Scientist: The target is hemerythrin from Cyanophyceae. Its sequence: MATWNESLKIGVPLIDVQHQQLFDQMDLLVDSIRNKKDFKQIKNILHFLKMYVANHFGYEEQCMHLYKCPMAGQNQLAHLYFNKRLTEIEVLVDSAQSLDHVADKVSQELIHWFVNHVRGIDSNLGPCAQPTG
The starting design is a nanobody, numbered sequentially along the chain: QVQLQESGGGLVQPGGSLRLSCAASGSISSIDVTGWYRQAPGKQRELVAAILDEWLKLYADSVKGRFTISRDNAKNTVYLQMNSLKPEDTAVYYCTAQNFLYNEQYWGQGTQVTVSS
All structures and binding effects discussed here are computed; none has been measured. What happens to binding if we go with L52F, D53E and L58T together?

Colleague: It gets much weaker, according to the prediction. All three edits sit in CDR2. In the reference, L52 lies against the target's Y81, D53 forms a salt bridge with K84, and L58 rests on Q76, L77 and L80. With the edits in, the model no longer settles on a trustworthy binding position, so the new contacts can't be read. One possible reason is that T58 is smaller and more polar than leucine, a poor match for L77 and L80, but the three edits can't be separated. The starting design stays the reference.

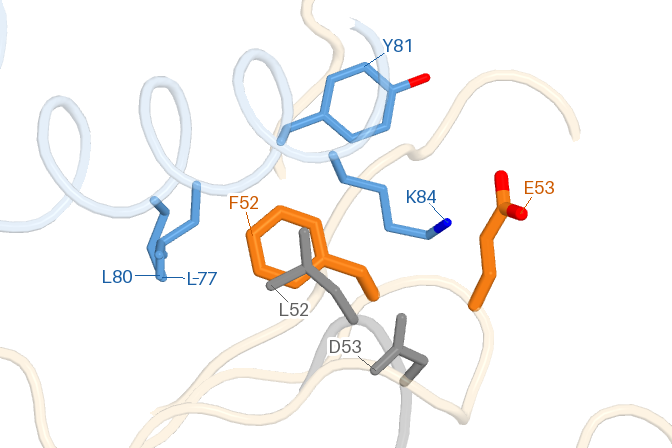
Close-up of L52F and D53E, with the old side chains gray, the new ones orange and the target's L77, L80, Y81 and K84 blue. The close-ups each come from a single predicted structure, whose polar contacts are dashed; the text follows the consensus of the predictions, so the two can differ.

Scientist: So if I introduce F100L, does binding go down?

Colleague: Yes, a large drop is predicted. F100 is in CDR3, and in the reference its ring sits among L77, A78, Y81 and W113 of the target. The mutant has no reliable modelled position. Leucine is still greasy but smaller and not aromatic, so my inference is that it fills this pocket less well in this design. The reference is unchanged.

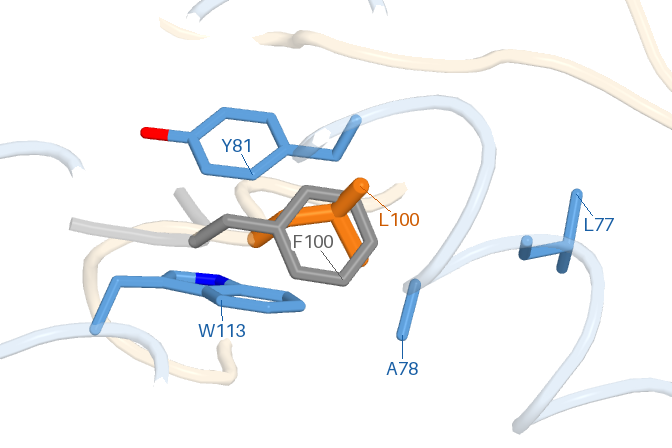
Close-up of F100L, with the target's L77, A78, Y81 and W113.

Scientist: Thinking about Y102E for the binder. Worth it?

Colleague: Not for binding; no real change is expected. Y102 is also in CDR3, but it has no lasting contact with the target, and neither does E102. Swapping an aromatic side chain for a negative one probably matters little where neither touches anything. The edit isn't carried forward.

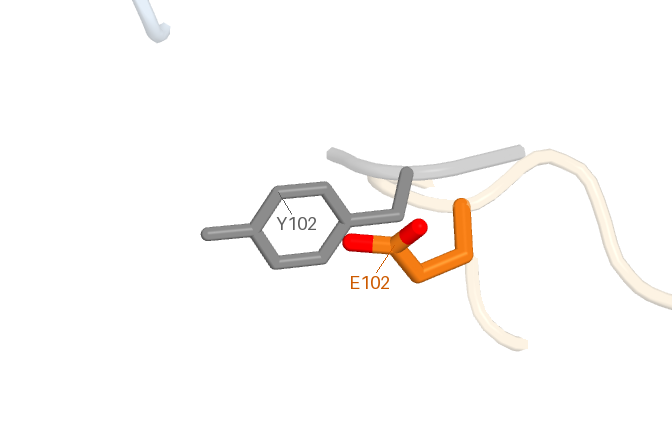
Close-up of Y102E; no target residue is close enough to be drawn.

Scientist: Could D32Y weaken the interaction with the target?

Colleague: Yes, the prediction is that it weakens it severely. D32 is in CDR1 and lies against the target's Y81. Y32 would be larger and uncharged, and the model can't place the mutant with any confidence. The likely cost is the lost negative charge, since the target's positively charged R85 is close by, though bulk could also play a part. We keep the reference as it was.

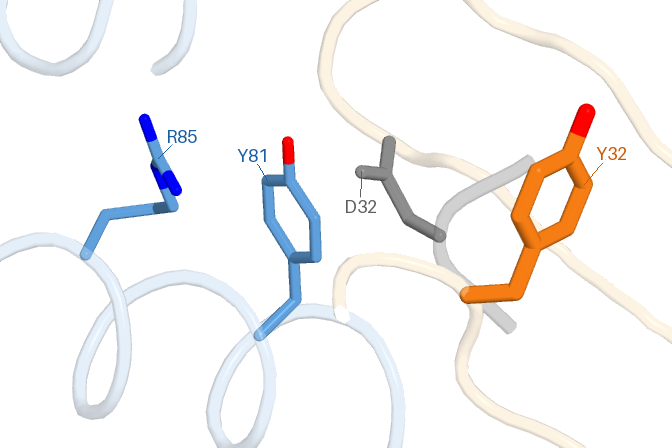
Close-up of D32Y, with the target's Y81 and R85.

Scientist: What happens to binding if we go with L58I, F100Y and L101V?

Colleague: It falls a long way, by the prediction. L58 covers Q76, L77 and L80, and F100 sits among L77, A78, Y81 and W113. L101, next along CDR3, only grazes Y81, Q108, H112 and W113. None of the replacements has a dependable modelled contact. Y100 would bring a polar hydroxyl into a mostly greasy pocket, which may hurt, but the other two edits could be to blame just as well. The reference stands.

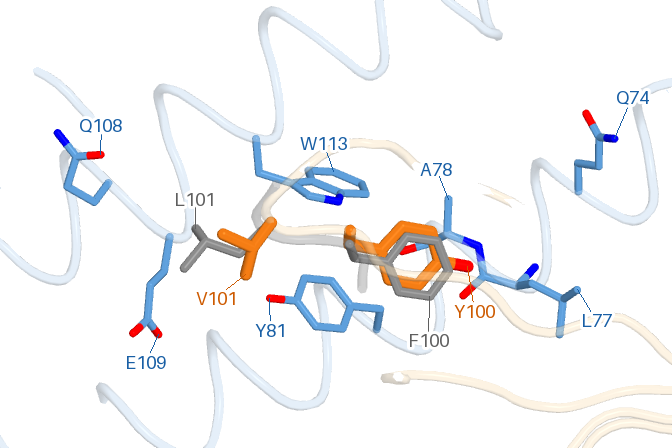
Close-up of F100Y and L101V, with the target's Q74, L77, A78, Y81, Q108, E109 and W113.

Scientist: So if I introduce W55D, does binding go down?

Colleague: No, it's predicted to hold about steady. W55 is in CDR2 but makes no lasting contact with the target, and D55 makes none either. Even a change from a large aromatic to a small acid seems to go unnoticed there, presumably because the side chain isn't part of the interface. With no gain, the reference remains.

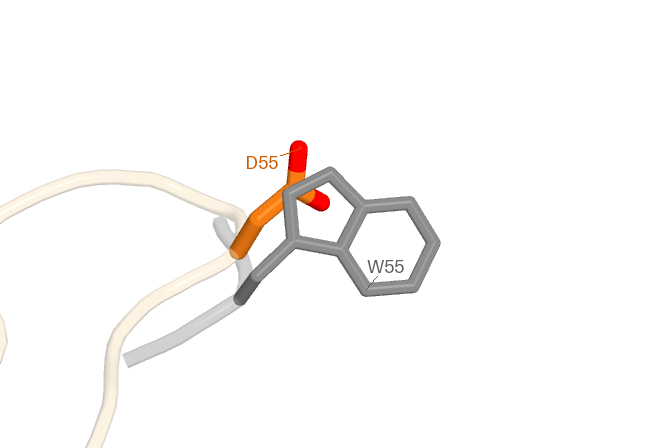
Close-up of W55D; no target residue is close enough to be drawn.

Scientist: Thinking about D32E for the binder. Worth it?

Colleague: Not for binding; it's expected to stay about the same. E32 keeps the contact with the target's Y81, and the model adds a hydrogen bond to Y81 and a salt bridge with R85. On paper that looks richer, yet the prediction shows no clear benefit, and the contacts don't say why. What it does suggest is that either acid is acceptable here, whereas tyrosine wasn't. D32 stays in the reference.

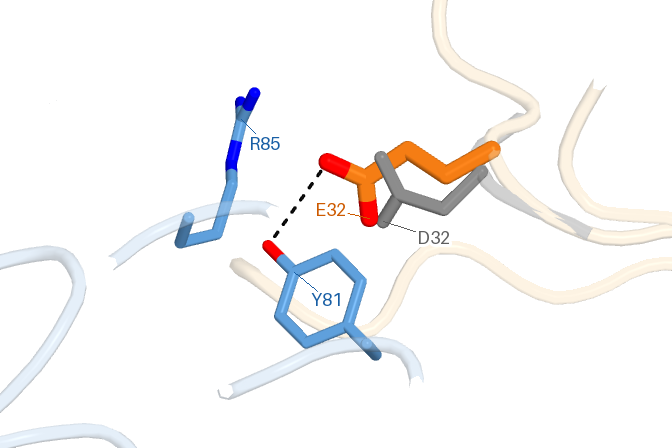
Close-up of D32E, with the target's Y81 and R85.

Scientist: Could L101K weaken the interaction with the target?

Colleague: Yes, it likely does, and by a clear margin in the prediction. L101 makes only light contact with Y81, Q108, H112 and W113. With K101 the model gives no position worth trusting. A positively charged side chain is probably a worse neighbor than leucine for the aromatic rings of Y81 and W113. The edit is dropped.

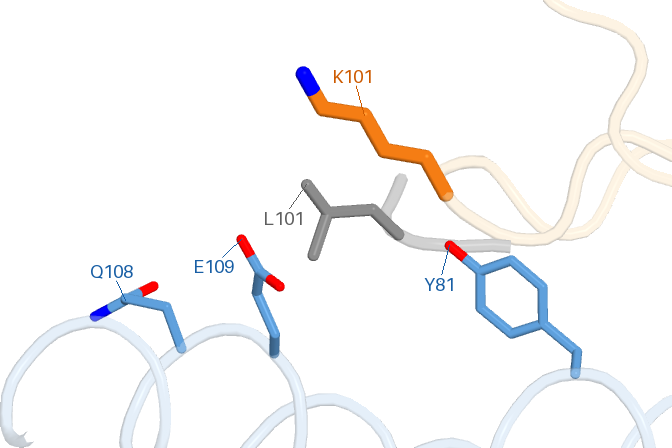
Close-up of L101K, with the target's Y81, Q108 and E109.

Scientist: What happens to binding if we go with Q98L?

Colleague: It gets far weaker, by the prediction. That's hard to explain from the contacts: Q98, at the start of CDR3, only brushes the target's L77, and a greasy leucine might have been expected to suit that neighbor. The mutant has no dependable pose to consult. Leucine does give up glutamine's ability to hydrogen-bond, but the reference shows no such bond to the target. Q98 stays.

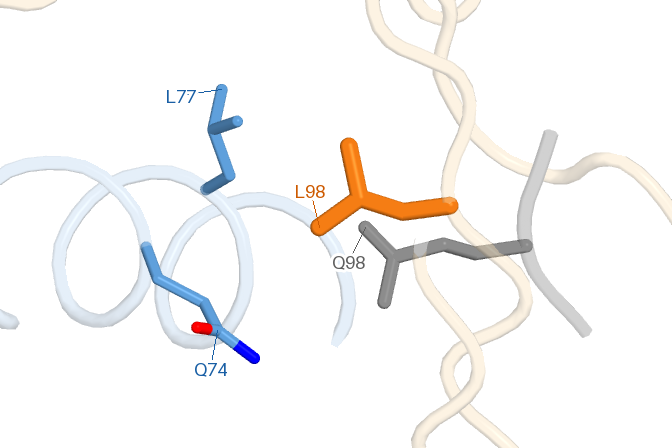
Close-up of Q98L, with the target's Q74 and L77.

Scientist: So if I introduce L52E, does binding go down?

Colleague: Yes, and the predicted drop is large. L52 lies against the target's Y81, and once it becomes E52 the model loses confidence in how the two proteins meet. The probable reason is that a negative charge is costly to bury where a greasy side chain used to sit. This edit stands alone, so the loss belongs to it. The reference keeps L52.

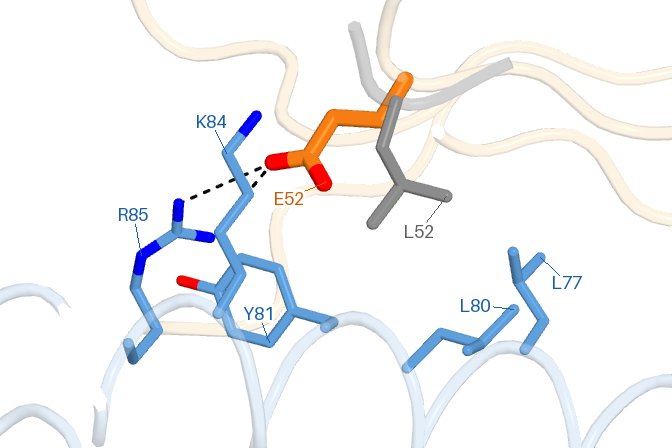
Close-up of L52E, with the target's L77, L80, Y81, K84 and R85.

Scientist: Thinking about D53E, L58I and F100L as a set for the binder. Worth it?

Colleague: Probably not; binding is predicted to fall sharply. D53 has its salt bridge with K84, L58 its cover over Q76, L77 and L80, and F100 its place among L77, A78, Y81 and W113. No confident contacts replace them. F100L alone was already predicted to be very damaging in this same reference, so it may be enough to account for the result. That leaves D53E and L58I unjudged. Nothing is carried forward.

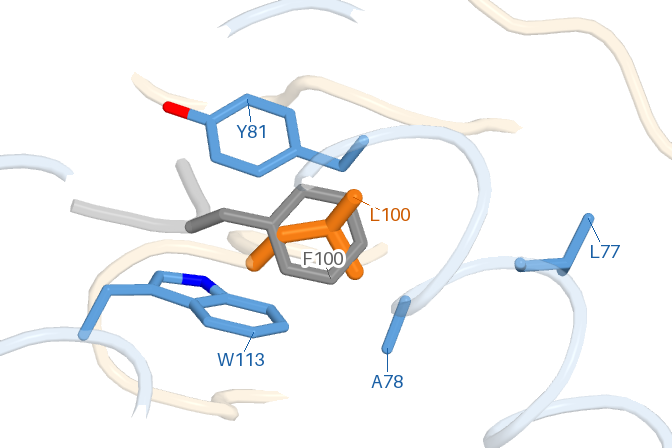
Close-up of F100L from this mutant, with the target's L77, A78, Y81 and W113.

Scientist: Could D53S weaken the interaction with the target?

Colleague: Yes, a severe weakening is predicted. D53 pairs its negative charge with the positive charge of the target's K84. Serine is polar but neutral, so S53 can't form that salt bridge, and the mutant has no trustworthy modelled pose. Losing the charge pair is the likeliest cause. D53 remains in the reference.

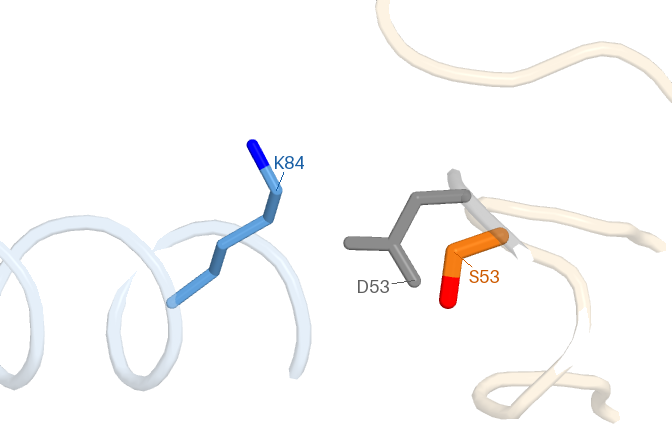
Close-up of D53S, with the target's K84.

Scientist: What happens to binding if we go with F100I?

Colleague: It becomes much weaker, by the prediction. F100 touches L77, A78, Y81 and W113, and I100 has no reliable placement among them. Isoleucine, like leucine, is greasy but lacks the ring, and both fail in this reference. That fits the idea that this version of the binder relies on the aromatic side chain. F100 stays.

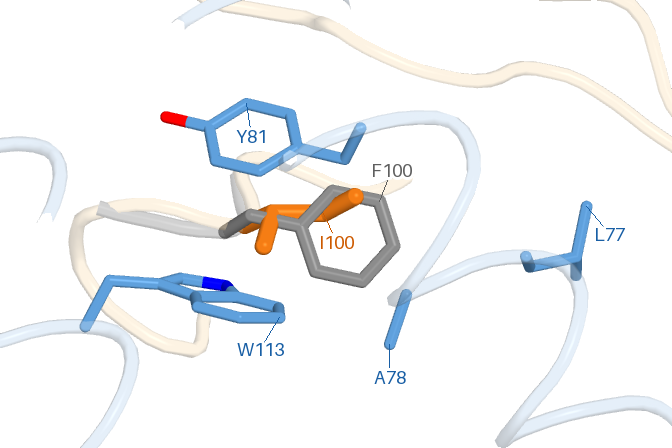
Close-up of F100I, with the target's L77, A78, Y81 and W113.

Scientist: So if I introduce L52N, D53L and L101Q, does binding go down?

Colleague: Yes, a steep drop is predicted. L52 gives up its greasy contact with Y81 for a polar side chain, D53 gives up the charge that pairs with K84, and L101 turns polar beside Y81, Q108, H112 and W113. The model can't position the mutant confidently. Losing the charge at 53 is a plausible contributor, given D53S, but the shares can't be divided. The starting design is still the reference.

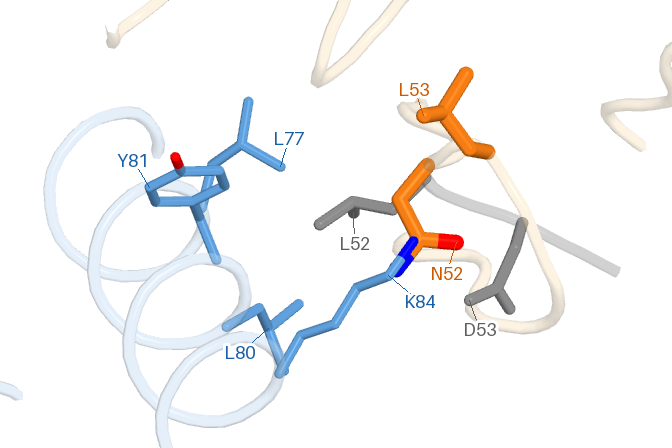
Close-up of L52N and D53L, with the mutant laid onto the earlier design's pose and the target's L77, L80, Y81 and K84.

Scientist: Thinking about V33A, L58Y and Y102E together for the binder. Worth it?

Colleague: Probably, yes. A large gain in binding is predicted, and all three edits go into the new reference. A33, in CDR1, still touches L77 as V33 did. Y58 moves from Q76, L77 and L80 to G73 and Q76, and E102 still has no lasting contact. Around them, Q44 now reaches P70, L47 reaches L77 and L56 reaches L80. Perhaps the smaller A33 and larger Y58 let the binder settle more closely, but no mutant separates those two. Y102E alone made no real difference in the starting design.

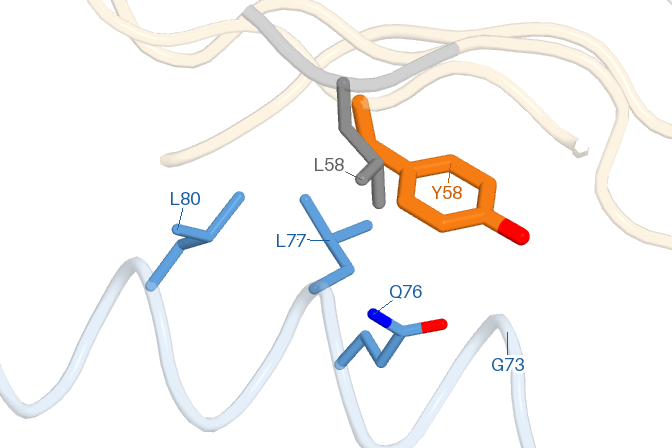
Close-up of L58Y, with the target's G73, Q76, L77 and L80.

Scientist: Back to F100L, this time on the new reference. Could it weaken the interaction with the target?

Colleague: Unlikely; here it's predicted to strengthen it, by a clear margin. F100 was touching L77, A78 and Y81. L100 keeps L77 and Y81, and its backbone gains a hydrogen bond to W113. Next door, L101 now lies against H112 and W113, and its backbone hydrogen-bonds to N116. The smaller side chain may let this part of CDR3 sit closer. The same edit was very damaging in the starting design, so its value depends on the surrounding sequence. L100 joins A33, Y58 and E102 in the reference.

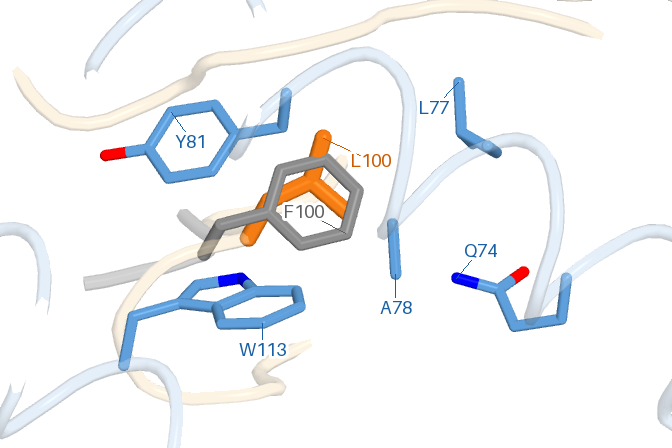
Close-up of F100L on the newer reference, with the target's Q74, L77, A78, Y81 and W113.

Scientist: What happens to binding if we go with L52I?

Colleague: Nothing much; it's predicted to be roughly unchanged. In this reference L52 touches L77, L80 and Y81, and I52 touches the same three. The two side chains are equally greasy and similar in size, which probably explains the tie. L52 is kept.

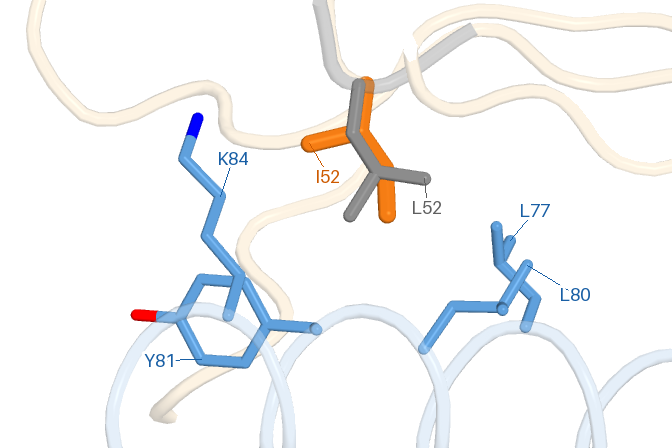
Close-up of L52I, with the target's L77, L80, Y81 and K84.

Scientist: So if I introduce K57L, L100N and L101M, does binding go down?

Colleague: Yes, a large drop is predicted. K57, in CDR2, only grazed L80, and L57 has no lasting contact. N100 keeps Y81 and the backbone hydrogen bond to W113, but trades L77 for A78. M101 keeps only W113, losing Y81, E109, H112 and the backbone hydrogen bond to N116. Farther off, Q44 swaps P70 for K68, and L56 lets go of L80. Polar N100 in a greasy spot is a likely part of the trouble, though the edits came together. None is kept.

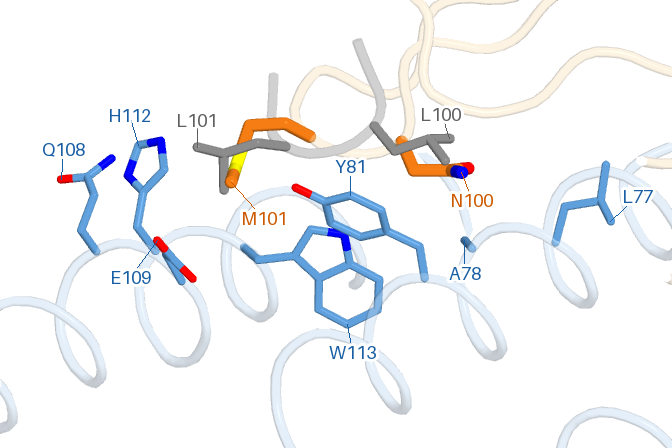
Close-up of L100N and L101M, with the target's L77, A78, Y81, Q108, E109, H112 and W113.

Scientist: Which design comes out best overall?

Colleague: The one carrying V33A, L58Y, Y102E and F100L, predicted to bind far better than the starting design. Its sequence: QVQLQESGGGLVQPGGSLRLSCAASGSISSIDATGWYRQAPGKQRELVAAILDEWLKYYADSVKGRFTISRDNAKNTVYLQMNSLKPEDTAVYYCTAQNLLENEQYWGQGTQVTVSS

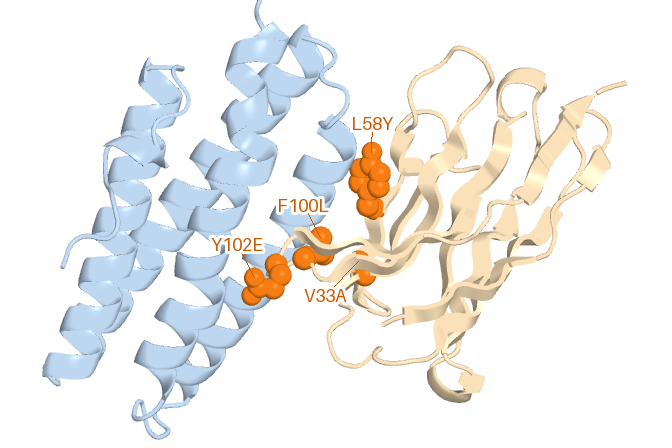
The whole final complex, with the target pale blue, the binder pale orange and the side chains that differ from the start shown as orange spheres.

Scientist: So what does this target want from a binder?

Colleague: The predictions favor greasy side chains over the patch formed by L77, L80 and Y81, with acids at its edge. At position 52, leucine and isoleucine serve equally well, while glutamate is very damaging. At 101, leucine is the safest choice: lysine alone hurts, and valine, glutamine and methionine appear only in groups that fail.

Position 53 wants a negative charge facing K84. Serine fails there, and glutamate was never tried alone. Position 32 accepts aspartate or glutamate near Y81 and R85, but not tyrosine. Q98 is worth keeping too: leucine fails there, and in the final model Q98 hydrogen-bonds to Q74.

Position 100 depends on its surroundings. Phenylalanine beats leucine and isoleucine in the starting design, yet leucine is better once A33, Y58 and E102 are present. Those three are favored as a set, with the credit between A33 and Y58 unresolved. E102 adds nothing by itself at the start, though the final model shows it hydrogen-bonding to H112.

Position 55 points away from the target, so changing it is expected to do little for binding. The main things to avoid are a charge placed in the greasy patch, the loss of the acid at 53 or 32, and the assumption that an edit judged in one design will behave the same way in another.